# Chemistry of a nanobody interface on a bacterial YHS domain protein

The target is a YHS domain protein from Pseudomonadota, and the binder is a nanobody. The site poses a mixed chemical problem. F42, V43, M73 and F81 of the target form a greasy surface that calls for broad, water-shedding side chains. Charges surround it: K45 and K69 are positive, while D77, E79 and D110 are negative. Beside them, V109 and D110 lead into a loop, A111 and T112, whose backbone can pair with a binder's backbone. A good binder must cover the grease without leaving the charges unanswered.

Structures and outcomes alike are computed by a model; nothing here is measured. Residues are numbered sequentially along each chain, not by an antibody scheme.

Target sequence: MARRFFISLLLFLFTGQNYAGGYFNSNARGVAIGGYDPVVYFVLKMAAQGTDAHQTDWQGVTWYFSNEKHKNMFVSDPEGFAPKFGGWCAMAMTGGQVAEVDFDNGWTVDATGLYFNINKDVRLRWLRGYNRNVRKGNESWPDTRRAIEQGSATIHRRTQMPDYYND

Starting nanobody: QVQLVESGGGLVQAGGSLRLSCAASGSIIENAPMGWYRQAPGKQRELVAAIYTIRYTEYADSVKGRFTLSRDNAKNTVYLQMNSLKPEDTAVYYCNVHNGEDYWGQGTQVTVSS

The predicted pose of the binder on its target:
Amino acid sequence: MARRFFISLLLFLFTGQNYAGGYFNSNARGVAIGGYDPVVYFVLKMAAQGTDAHQTDWQGVTWYFSNEKHKNMFVSDPEGFAPKFGGWCAMAMTGGQVAEVDFDNGWTVDATGLYFNINKDVRLRWLRGYNRNVRKGNESWPDTRRAIEQGSATIHRRTQMPDYYND
Amino acid sequence: QVQLVESGGGLVQAGGSLRLSCAASGSIIENAPMGWYRQAPGKQRELVAAIYTIRYTEYADSVKGRFTLSRDNAKNTVYLQMNSLKPEDTAVYYCNVHNGEDYWGQGTQVTVSS
């Protein structure tokens, strides 16, 4: 009797659990934004990978940092340093769509937040209409966030997005 | 294109005060990050104060409690109030604005005499 329950419990545990990343752009292990340091964009104006040696959990996902100072800065203002729109593409968010991003070349910061776009060209297009695009993204975000959390959002992959984000 | 206008540097006696200002104009992102850096002869440029988020301003340890960074968003201008100045504060002070790219001012000299 006890052996049967033990075997059933073990099988259930091995088959049932994935990380619940909520609405953040995260991998299967629940690491946000590809393990990139969210603070380094603000401080050094560059992209850099964080490490698991410097990490914290926030909003159901794990955040990596380049150093302990960046971790402590994040902990003091996680809403300010965490990427807007869950780390999903800001241009796609103007239409309530969820798309992958380029953490190296698609980032923009201001005092209101960190924004990502799917690539450099989309970022430049997004910047040309910055105020309108931020407003439209903010308008779409609550419903889109809920769709991501419920697993009903279609996530557009970078390889599926046309390079024709031009004129 | 972003244009920066810096002012407020000069010569001051130790214990005195200066107020630096940096106004950014042109095609600028609303709330573009702004801050101040300094470079003394023979030293690397170092952070003095920078606004990263609306709730987080970083100060160098050497200036905490003496310097205050503030921002006038309507004018895209940051101010650095420098009190209790020391000879070690002598440097060229550079304004930085990040507007998709980094823009730097030409720098303004601050000289603190003993």
């Amino acid at each position: 009797m006890a052996r049967r329950f033990f075997i059933s419990l073990l099988l259930f545990l091995f088959t049932g659990q994935n990380y619940a990343g909520g609405y953040f752009n995260s991998n299967a292990r629940g690491v946000a934004i590809g393990g990139y340091d969210p603070v380094v964009y603000f401080v050094l104006k560059m992209a850099a990978q964080g490490t698991d040696a410097h990490q914290t959990d926030w909003q159901g996902v794990t955040w990596y940092f380049s150093n302990e100072k960046h971790k402590n800065m994040f902990v003091s203002d996680p809403e300010g340093f965490a990427p807007k729109f869950g780390g999903w593409c800001a241009m796609a968010m103007t239409g309530g769509q969820v798309a992958e991003v380029d953490f190296d070349n698609g980032w923009t910061v201001d005092a209101t937040g960190l924004y990502f776009n799917i690539n450099k060209d989309v970022r430049l297009r997004w910047l040309r209409g910055y105020n309108r695009n931020v407003r439209k993204g903010n308008e779409s975000w609550p419903d889109t966030r809920r769709a991501i959390e419920q697993g009903s959002a279609t996530i557009h992959r970078r390889t599926q997005m046309p390079d024709y984000y031009n004129d | 294109q972003v244009q920066l206008v810096e002012s407020g540097g000069g010569l001051v006696q130790a214990g005195g005060s200066l107020r630096l200002s940096c106004a950014a104009s042109g095609s600028i992102i609303e709330n573009a990050p702004m801050g101040w850096y300094r470079q003394a002869p023979g030293k690397q440029r170092e952070l003095v104060a920078a606004i990263y988020t609306i709730r987080y301003t970083e100060y160098a340890d050497s200036v905490k409690g003496r310097f205050t960074l503030s921002r006038d968003n309507a004018k895209n201008t940051v101010y650095l109030q420098m009190n209790s100045l020391k000879p070690e504060d002598t440097a060229v002070y550079y304004c930085n604005v990040h507007n998709g790219e980094d823009y730097w001012g030409q720098g303004t000299q601050v000289t603190v005499s003993s």

In the starting design, binder residues Y52 and Y56 in CDR2 cover much of the greasy surface. R55 and E58, also in CDR2, form salt bridges with D77 and K69. This design is the first reference, and each mutant is compared with the reference current at that point.

## 1. E30S, P33I and I54P

Two substitutions fall in CDR1 and one in CDR2. E30 lies loosely near D110, Y130 and N131 of the target, and P33 rests against V109 and D110. I54 touches A111 and pairs with it backbone to backbone.

The modelled interaction gets much stronger, and all three substitutions enter the reference. I33 now reaches F42, K45, V109, D110 and A111. S30 has no steady contact, P54 only grazes A111 without the backbone pairing, and H98 loses W107. The broader greasy contact of isoleucine is a likely contributor, but the three changes are not separated.

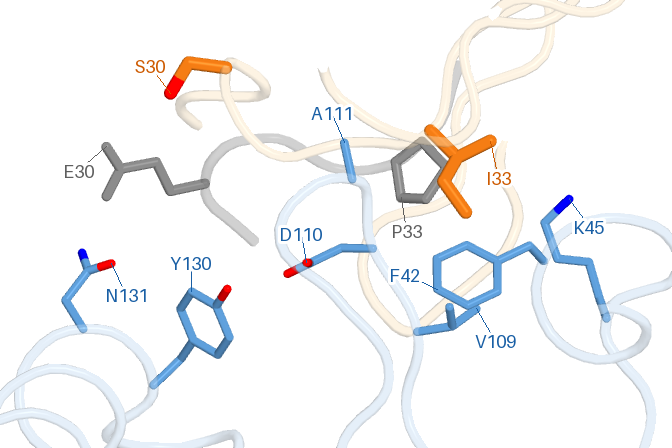
Close-up of P33I and E30S, with the old side chains gray, the new ones orange and the target's F42, K45, V109, D110, A111, Y130 and N131 blue. These views use one predicted model apiece and draw its polar contacts as dashes; some don't hold up in repeat predictions, and the text doesn't count them.

## 2. Y52L, R55L, Y56F and D102H

In the reference, Y52 covers F42, V43, M73 and F81, while Y56 lies against M73, S76 and F81. R55 forms a salt bridge with D77. D102, in CDR3, sits at the edge of K45.

This mutant comes out far behind in the prediction, so the reference stands. L52 keeps only F42, and F56 loses S76. L55 touches D77 and bonds to it through its backbone, but the salt bridge is gone. H102 rests on K45, while I33 loses F42 and K45, and H98 loses V109. A plausible reason is that leucine is smaller than tyrosine at 52 and carries no charge for D77 at 55.

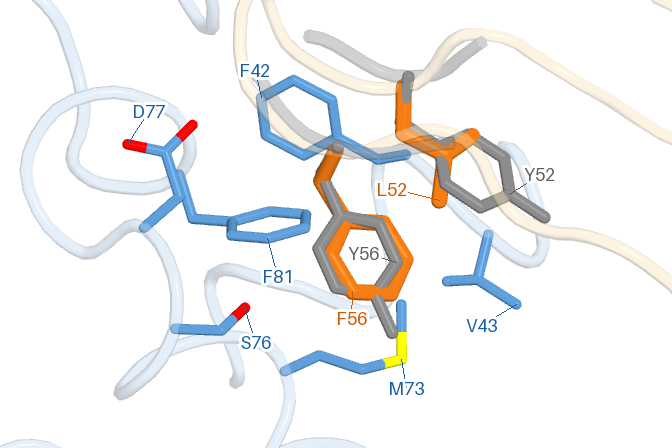
Close-up of Y52L and Y56F beside the target's F42, V43, M73, S76, D77 and F81.

## 3. A32G, T53V, P54G and G100S

A32 and P54 each make slight contact with A111. T53 touches F42, G80 and F81 and hydrogen-bonds to D77. G100, in CDR3, uses its backbone to pair with V109 and to bond to R123.

Binding is predicted to weaken greatly, and none of the four substitutions is kept. V53 holds its greasy neighbors but loses the hydrogen bond to D77, which valine's side chain cannot replace. S100 gives up both backbone links and touches L127 instead. G32 and G54 still only brush A111. Contacts also disappear between I33 and K45, Y52 and F81, and Y56 and S76. The lost polar links probably contribute, though no single change can be blamed.

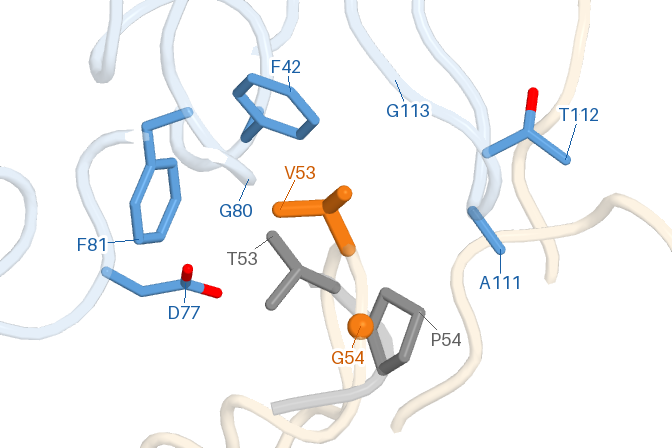
Close-up of T53V and P54G beside the target's F42, D77, G80, F81, A111, T112 and G113.

## 4. I33H, Y52M and Y56R

I33 spans F42, K45, V109, D110 and A111. Y52 and Y56 cover the greasy surface, with Y56 also reaching S76.

Against the reference, the modelled interaction becomes far weaker, and the substitutions are dropped. H33 hydrogen-bonds to K45 and touches V109 and D110, but leaves F42 and A111. M52 loses M73, and R56 keeps only a hydrogen bond to S76. New contacts from I29 to Y130, S30 to N131 and Y37 to the backbone of V43 do not compensate in the prediction. T53 leaves F42, R55 loses contact with D77, and E58 loses its salt bridge with K69. Arginine's charge probably suits the greasy M73 and F81 less well than tyrosine's ring.

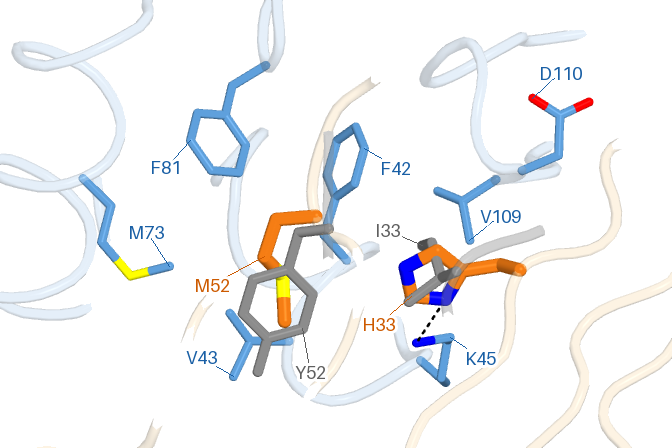
Close-up of I33H and Y52M beside the target's F42, V43, K45, M73, F81, V109 and D110.

## 5. I33N and P54Y

This mutant again replaces I33, with its wide contact from F42 to A111. It also replaces P54, which lies lightly beside A111.

It falls far behind in the prediction, leaving the reference unchanged. The whole binder shifts on the target. The side chain of N33 hydrogen-bonds to the backbone of F42 and V43, and Y54 rests on A111. N31 exchanges its backbone pairing with A111 for a backbone bond to K45 and contact with D110. R55 gains G80, but Y52 loses F81 and T53 loses its hydrogen bond to D77. Polar asparagine may be a poor substitute for isoleucine beside greasy residues, although Y54 could also drive the shift.

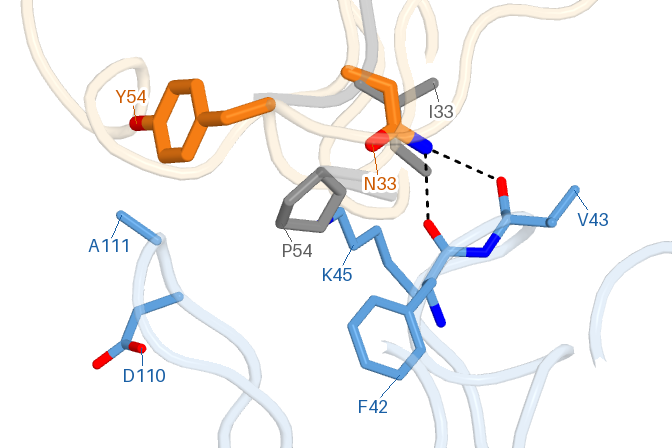
Close-up of I33N and P54Y beside the target's F42, V43, K45, D110 and A111, with the old binder laid onto the new pose.

## 6. I33Y, Y52P, R55S and Y56M

Four contact residues change together: I33 beside F42 and V109, Y52 and Y56 over the greasy surface, and R55 in its salt bridge with D77.

The predicted binding is much weaker than the reference's, and the reference carries on. The model cannot settle on a reliable placement, so the new contacts cannot be read. Serine's lack of charge at 55 and the loss of two aromatic rings are likely problems, but their shares are unknown.

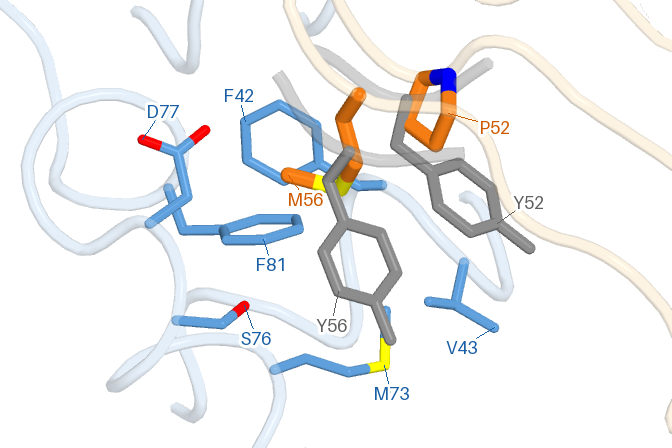
Close-up of Y56M and Y52P beside the target's F42, V43, M73, S76, D77 and F81, with the variant laid onto the earlier design's pose.

## 7. T53S, P54G and D102E

These substitutions look modest. T53 touches F42, G80 and F81 and hydrogen-bonds to D77, P54 grazes A111, and D102 lies near K45.

Even so, the mutant is predicted to bind far less strongly, and the reference is retained. Its placement is too uncertain to interpret. Serine keeps a hydroxyl and glutamate keeps a negative charge, so the lost contacts alone do not explain the size of the drop.

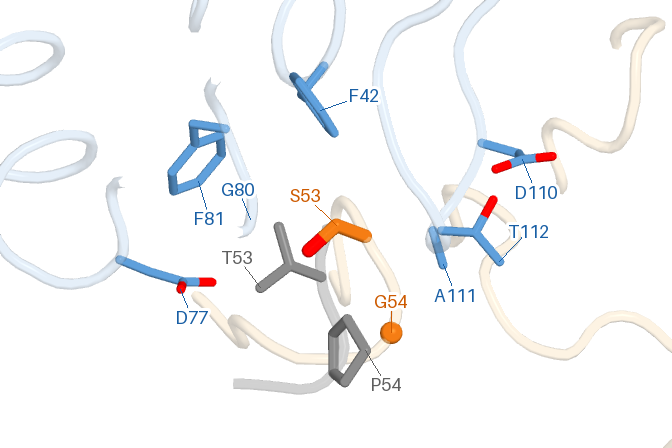
Close-up of T53S and P54G beside the target's F42, D77, G80, F81, D110, A111 and T112, with the variant laid onto the earlier design's pose.

## 8. N31G and M34V

Both substitutions lie in CDR1. N31 pairs with the backbone of A111 and touches T112, whereas M34 has no steady contact with the target.

The mutant comes out ahead in the prediction, and both substitutions are carried forward. G31 keeps the backbone pairing but gives up T112; V34 remains out of contact. Because the pairing does not need a side chain, glycine can plausibly be tolerated at 31. The contacts do not show where the gain comes from.

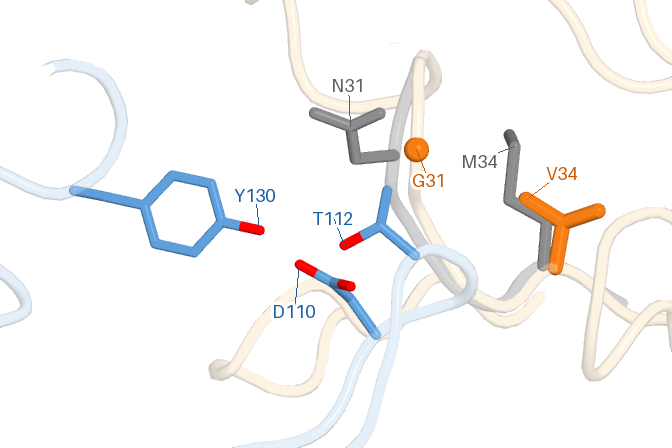
Close-up of N31G and M34V beside the target's D110, T112 and Y130.

## 9. Y52N and G100S

Y52 still covers F42, V43, M73 and F81. G100 still links through its backbone to V109 and R123.

Binding is predicted to weaken plainly, and the reference does not change. N52 reaches only F81, while S100 loses both backbone links and touches L127. Asparagine is probably too small and polar to replace tyrosine's coverage, but the change at 100 may share the cost.

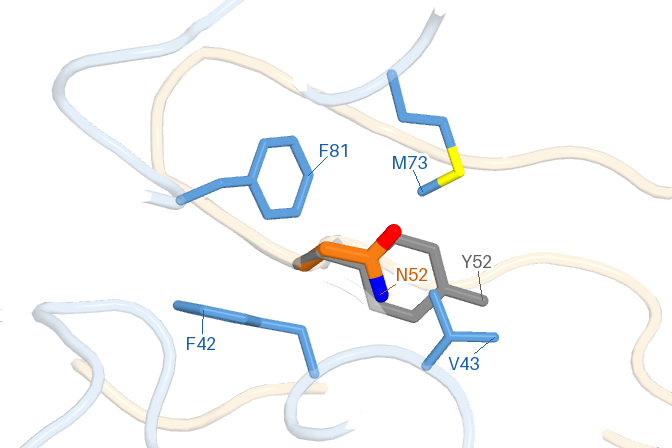
Close-up of Y52N beside the target's F42, V43, M73 and F81.

## 10. I33L, T53H, E58L and G100L

I33 and T53 both touch F42, and T53 also hydrogen-bonds to D77. E58 forms a salt bridge with K69, and G100 links through its backbone to V109 and R123.

The modelled interaction gets far weaker, so all four substitutions are set aside. No dependable placement emerges from which to read contacts. Uncharged leucine cannot answer K69, which probably adds to the loss; the effect of leucine at 33 cannot be separated.

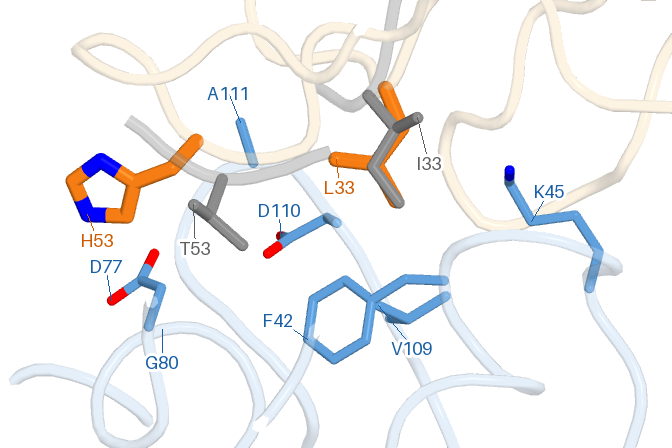
Close-up of I33L and T53H beside the target's F42, K45, D77, G80, V109, D110 and A111.

## 11. G31N, A32I, I33N and H98Q

G31 pairs with the backbone of A111, and A32 grazes D110 and A111. I33 reaches from F42 to A111, while H98 in CDR3 rests on K45 and V109.

This mutant lags far behind the reference in the prediction and is not adopted. N31 merely skims A111 without the pairing, and I32 presses on A111 and T112. N33 keeps only V109, while Q98 retains both of its neighbors. N96 gains a hydrogen bond to K45, D102 touches K45, and T53 loses F42. The much smaller contact of polar N33 is a likely part of the loss.

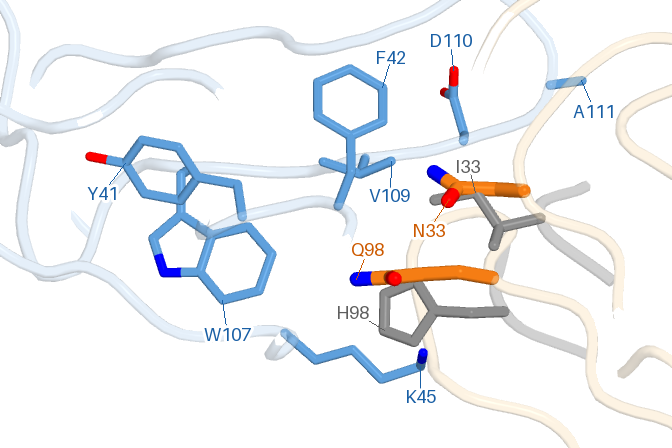
Close-up of I33N and H98Q beside the target's Y41, F42, K45, W107, V109, D110 and A111.

## 12. Y52G, R55K and Y56S

Y52 and Y56 supply aromatic cover over F42, V43, M73 and F81. R55 forms the salt bridge with D77.

A large loss of binding is predicted, and the reference remains in place. The model gives no trustworthy arrangement of the interface. Lysine keeps the positive charge at 55, while glycine and serine are far smaller than tyrosine, so exposed grease is a plausible cause.

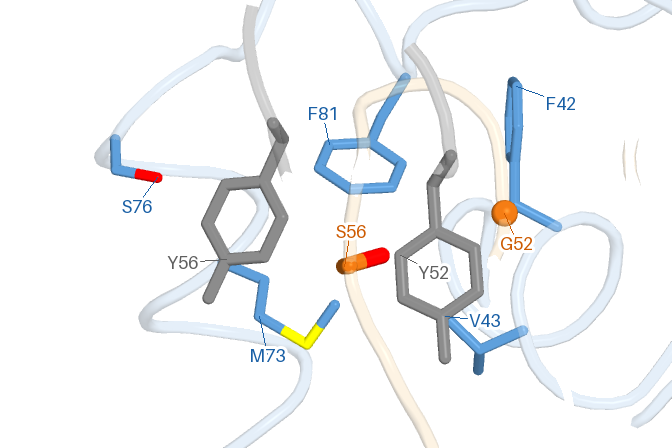
Close-up of Y52G and Y56S beside the target's F42, V43, M73, S76 and F81.

## 13. A32L, I33R, Y52F and E58H

A32 lies lightly against D110 and A111, and I33 spans F42 to A111. Y52 covers the greasy surface, and E58 pairs with K69.

In the prediction, the mutant ends up far behind, and no substitution is retained. The interface is not placed reliably. Arginine at 33 would bring positive charge to a position that neighbors K45, a likely source of repulsion. The effect of phenylalanine at 52 remains unresolved.

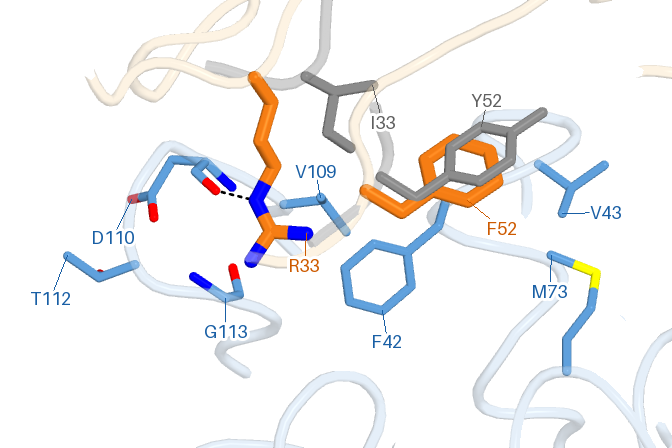
Close-up of I33R and Y52F beside the target's F42, V43, M73, V109, D110, T112 and G113.

## 14. G31L, Y52R and E58S

G31 contributes backbone pairing with A111, Y52 covers four greasy residues, and E58 holds K69 in a salt bridge.

The mutant is predicted to bind much more weakly, so the reference is kept. L31 preserves the backbone pairing. R52 hydrogen-bonds to the backbone of F42 and touches V43 and F81, but loses M73 and brings its charge close to K45. S58 only skims M73 and leaves K69 unpaired. I33 also loses A111, and G100 its pairing with V109. Repulsion between R52 and K45 is a reasonable partial explanation.

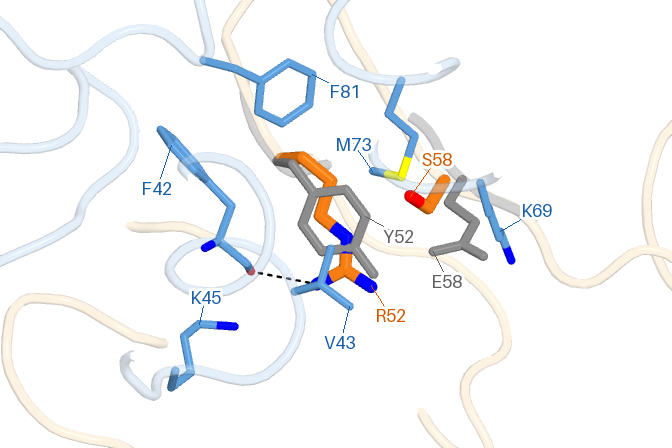
Close-up of Y52R and E58S beside the target's F42, V43, K45, K69, M73 and F81.

## 15. V34L and E58D

V34 has no steady contact with the target. E58 forms its salt bridge with K69.

The predicted interaction is essentially unchanged, and the reference stays as it is. L34 still lies out of contact, and D58 keeps the salt bridge. Aspartate carries the same charge as glutamate, which probably explains why the shorter side chain is tolerated.

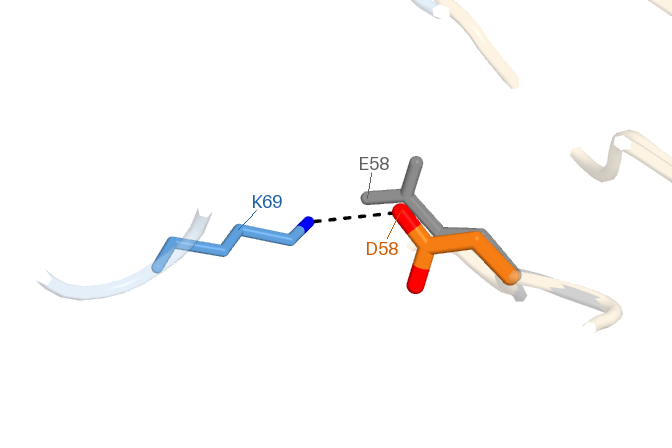
Close-up of E58D beside the target's K69.

## 16. Y52W, P54L, H98Y and E101R

Y52 covers F42, V43, M73 and F81, while P54 grazes A111. H98 rests on K45 and V109, and E101, also in CDR3, has no steady contact.

Binding is predicted to strengthen, and all four substitutions join the reference. W52 covers the same four residues, and Y98 keeps both of its neighbors. L54 pairs with the backbone of A111 and touches A111 and T112; R101 remains out of contact. Y56 gains D77, while I33 loses K45 and G100 loses its pairing with V109. The large tryptophan ring and greasy leucine both suit their surroundings, but the gain cannot be divided among the changes.

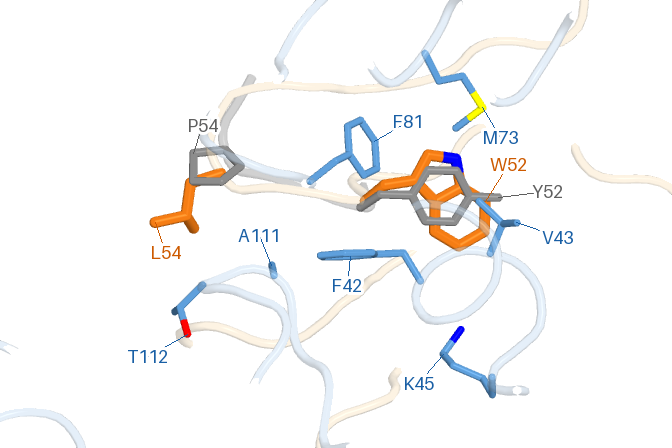
Close-up of Y52W and P54L beside the target's F42, V43, K45, M73, F81, A111 and T112.

## 17. R55P and Y56L

In the current reference, R55 forms salt bridges with both D77 and E79. Y56 touches M73, S76, D77 and F81.

The modelled interaction becomes far weaker, and neither substitution is accepted. The new placement is too doubtful to yield contacts. Proline cannot supply the positive charge that faces two acids, a probable cause of at least part of the loss.

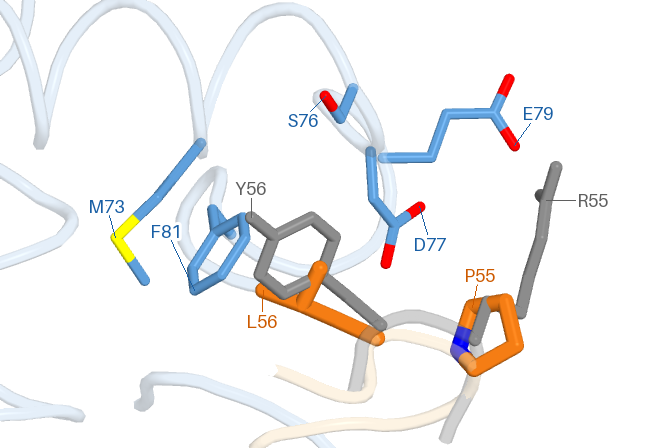
Close-up of Y56L and R55P beside the target's M73, S76, D77, E79 and F81, with the variant laid onto the earlier design's pose.

## 18. I33F, L54F, R55S and Y98I

I33 touches F42, V109, D110 and A111, while L54 pairs with A111 and touches T112. R55 faces D77 and E79, and Y98 rests on K45 and V109.

The prediction puts this mutant far behind, and the reference holds. No arrangement is reliable enough to describe. Serine again removes the charge opposite the acids, a likely contributor, but the two phenylalanines and the isoleucine cannot be judged separately.

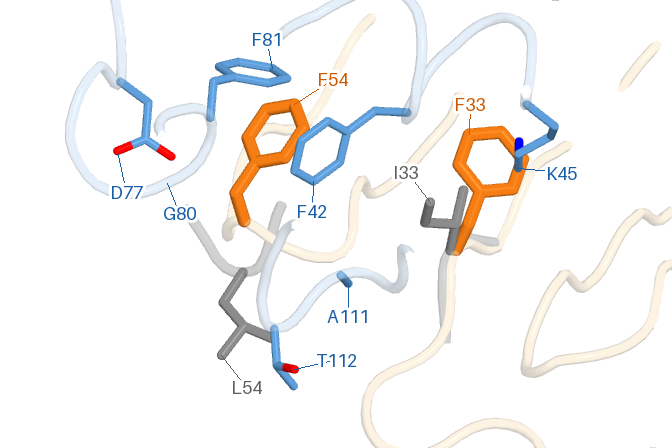
Close-up of L54F and I33F beside the target's F42, K45, D77, G80, F81, A111 and T112, with the variant laid onto the earlier design's pose.

## The best design

The overall best is the mutant from section 16, predicted to bind far more strongly than the start. It carries E30S, N31G, P33I, M34V, Y52W, I54L, H98Y and E101R.

Final nanobody: QVQLVESGGGLVQAGGSLRLSCAASGSIISGAIVGWYRQAPGKQRELVAAIWTLRYTEYADSVKGRFTLSRDNAKNTVYLQMNSLKPEDTAVYYCNVYNGRDYWGQGTQVTVSS

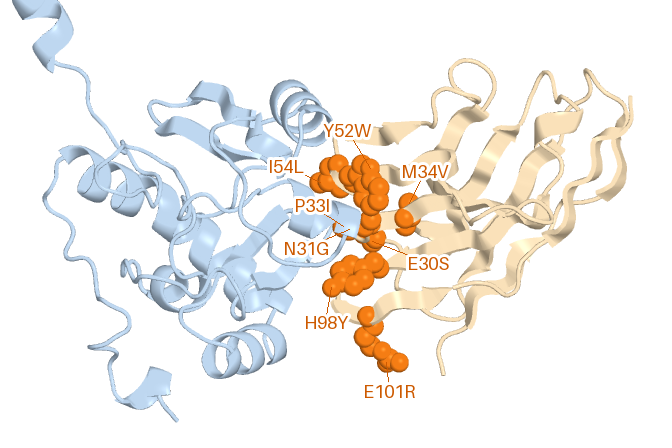
The whole final complex, with the target pale blue, the binder pale orange and the side chains that differ from the start shown as orange spheres.

## What this target wants from a binder

The predictions favor a broad aromatic residue at binder position 52, over F42, V43, M73 and F81. Tyrosine and tryptophan serve there, while smaller or charged replacements accompany losses. Phenylalanine is untested on its own. Tyrosine at 56 complements this cover, and every replacement tried there falls far behind, always alongside other changes.

Charge needs matching. Arginine at 55 answers D77 and E79; even lysine appears only in a losing combination. Position 58 needs a negative charge for K69, and glutamate and aspartate perform alike. Added positive charge near K45 is best avoided.

Isoleucine at 33 is favored beside F42 and V109, although even leucine and phenylalanine appear in losing groups, so greasiness alone may not suffice. Threonine at 53 combines greasy contact with a hydrogen bond to D77. Near A111, glycine at 31 preserves backbone pairing, and leucine at 54 adds both pairing and contact. Tyrosine at 98 suits K45 and V109, though its own contribution is unresolved. Glycine at 100 is the cautious choice: its replacements accompany losses, yet its pairing with V109 is absent from the best design.

Above all, the predictions favor keeping the aromatic cover and the charge pairs together, and advise against trading either for small, uncharged side chains.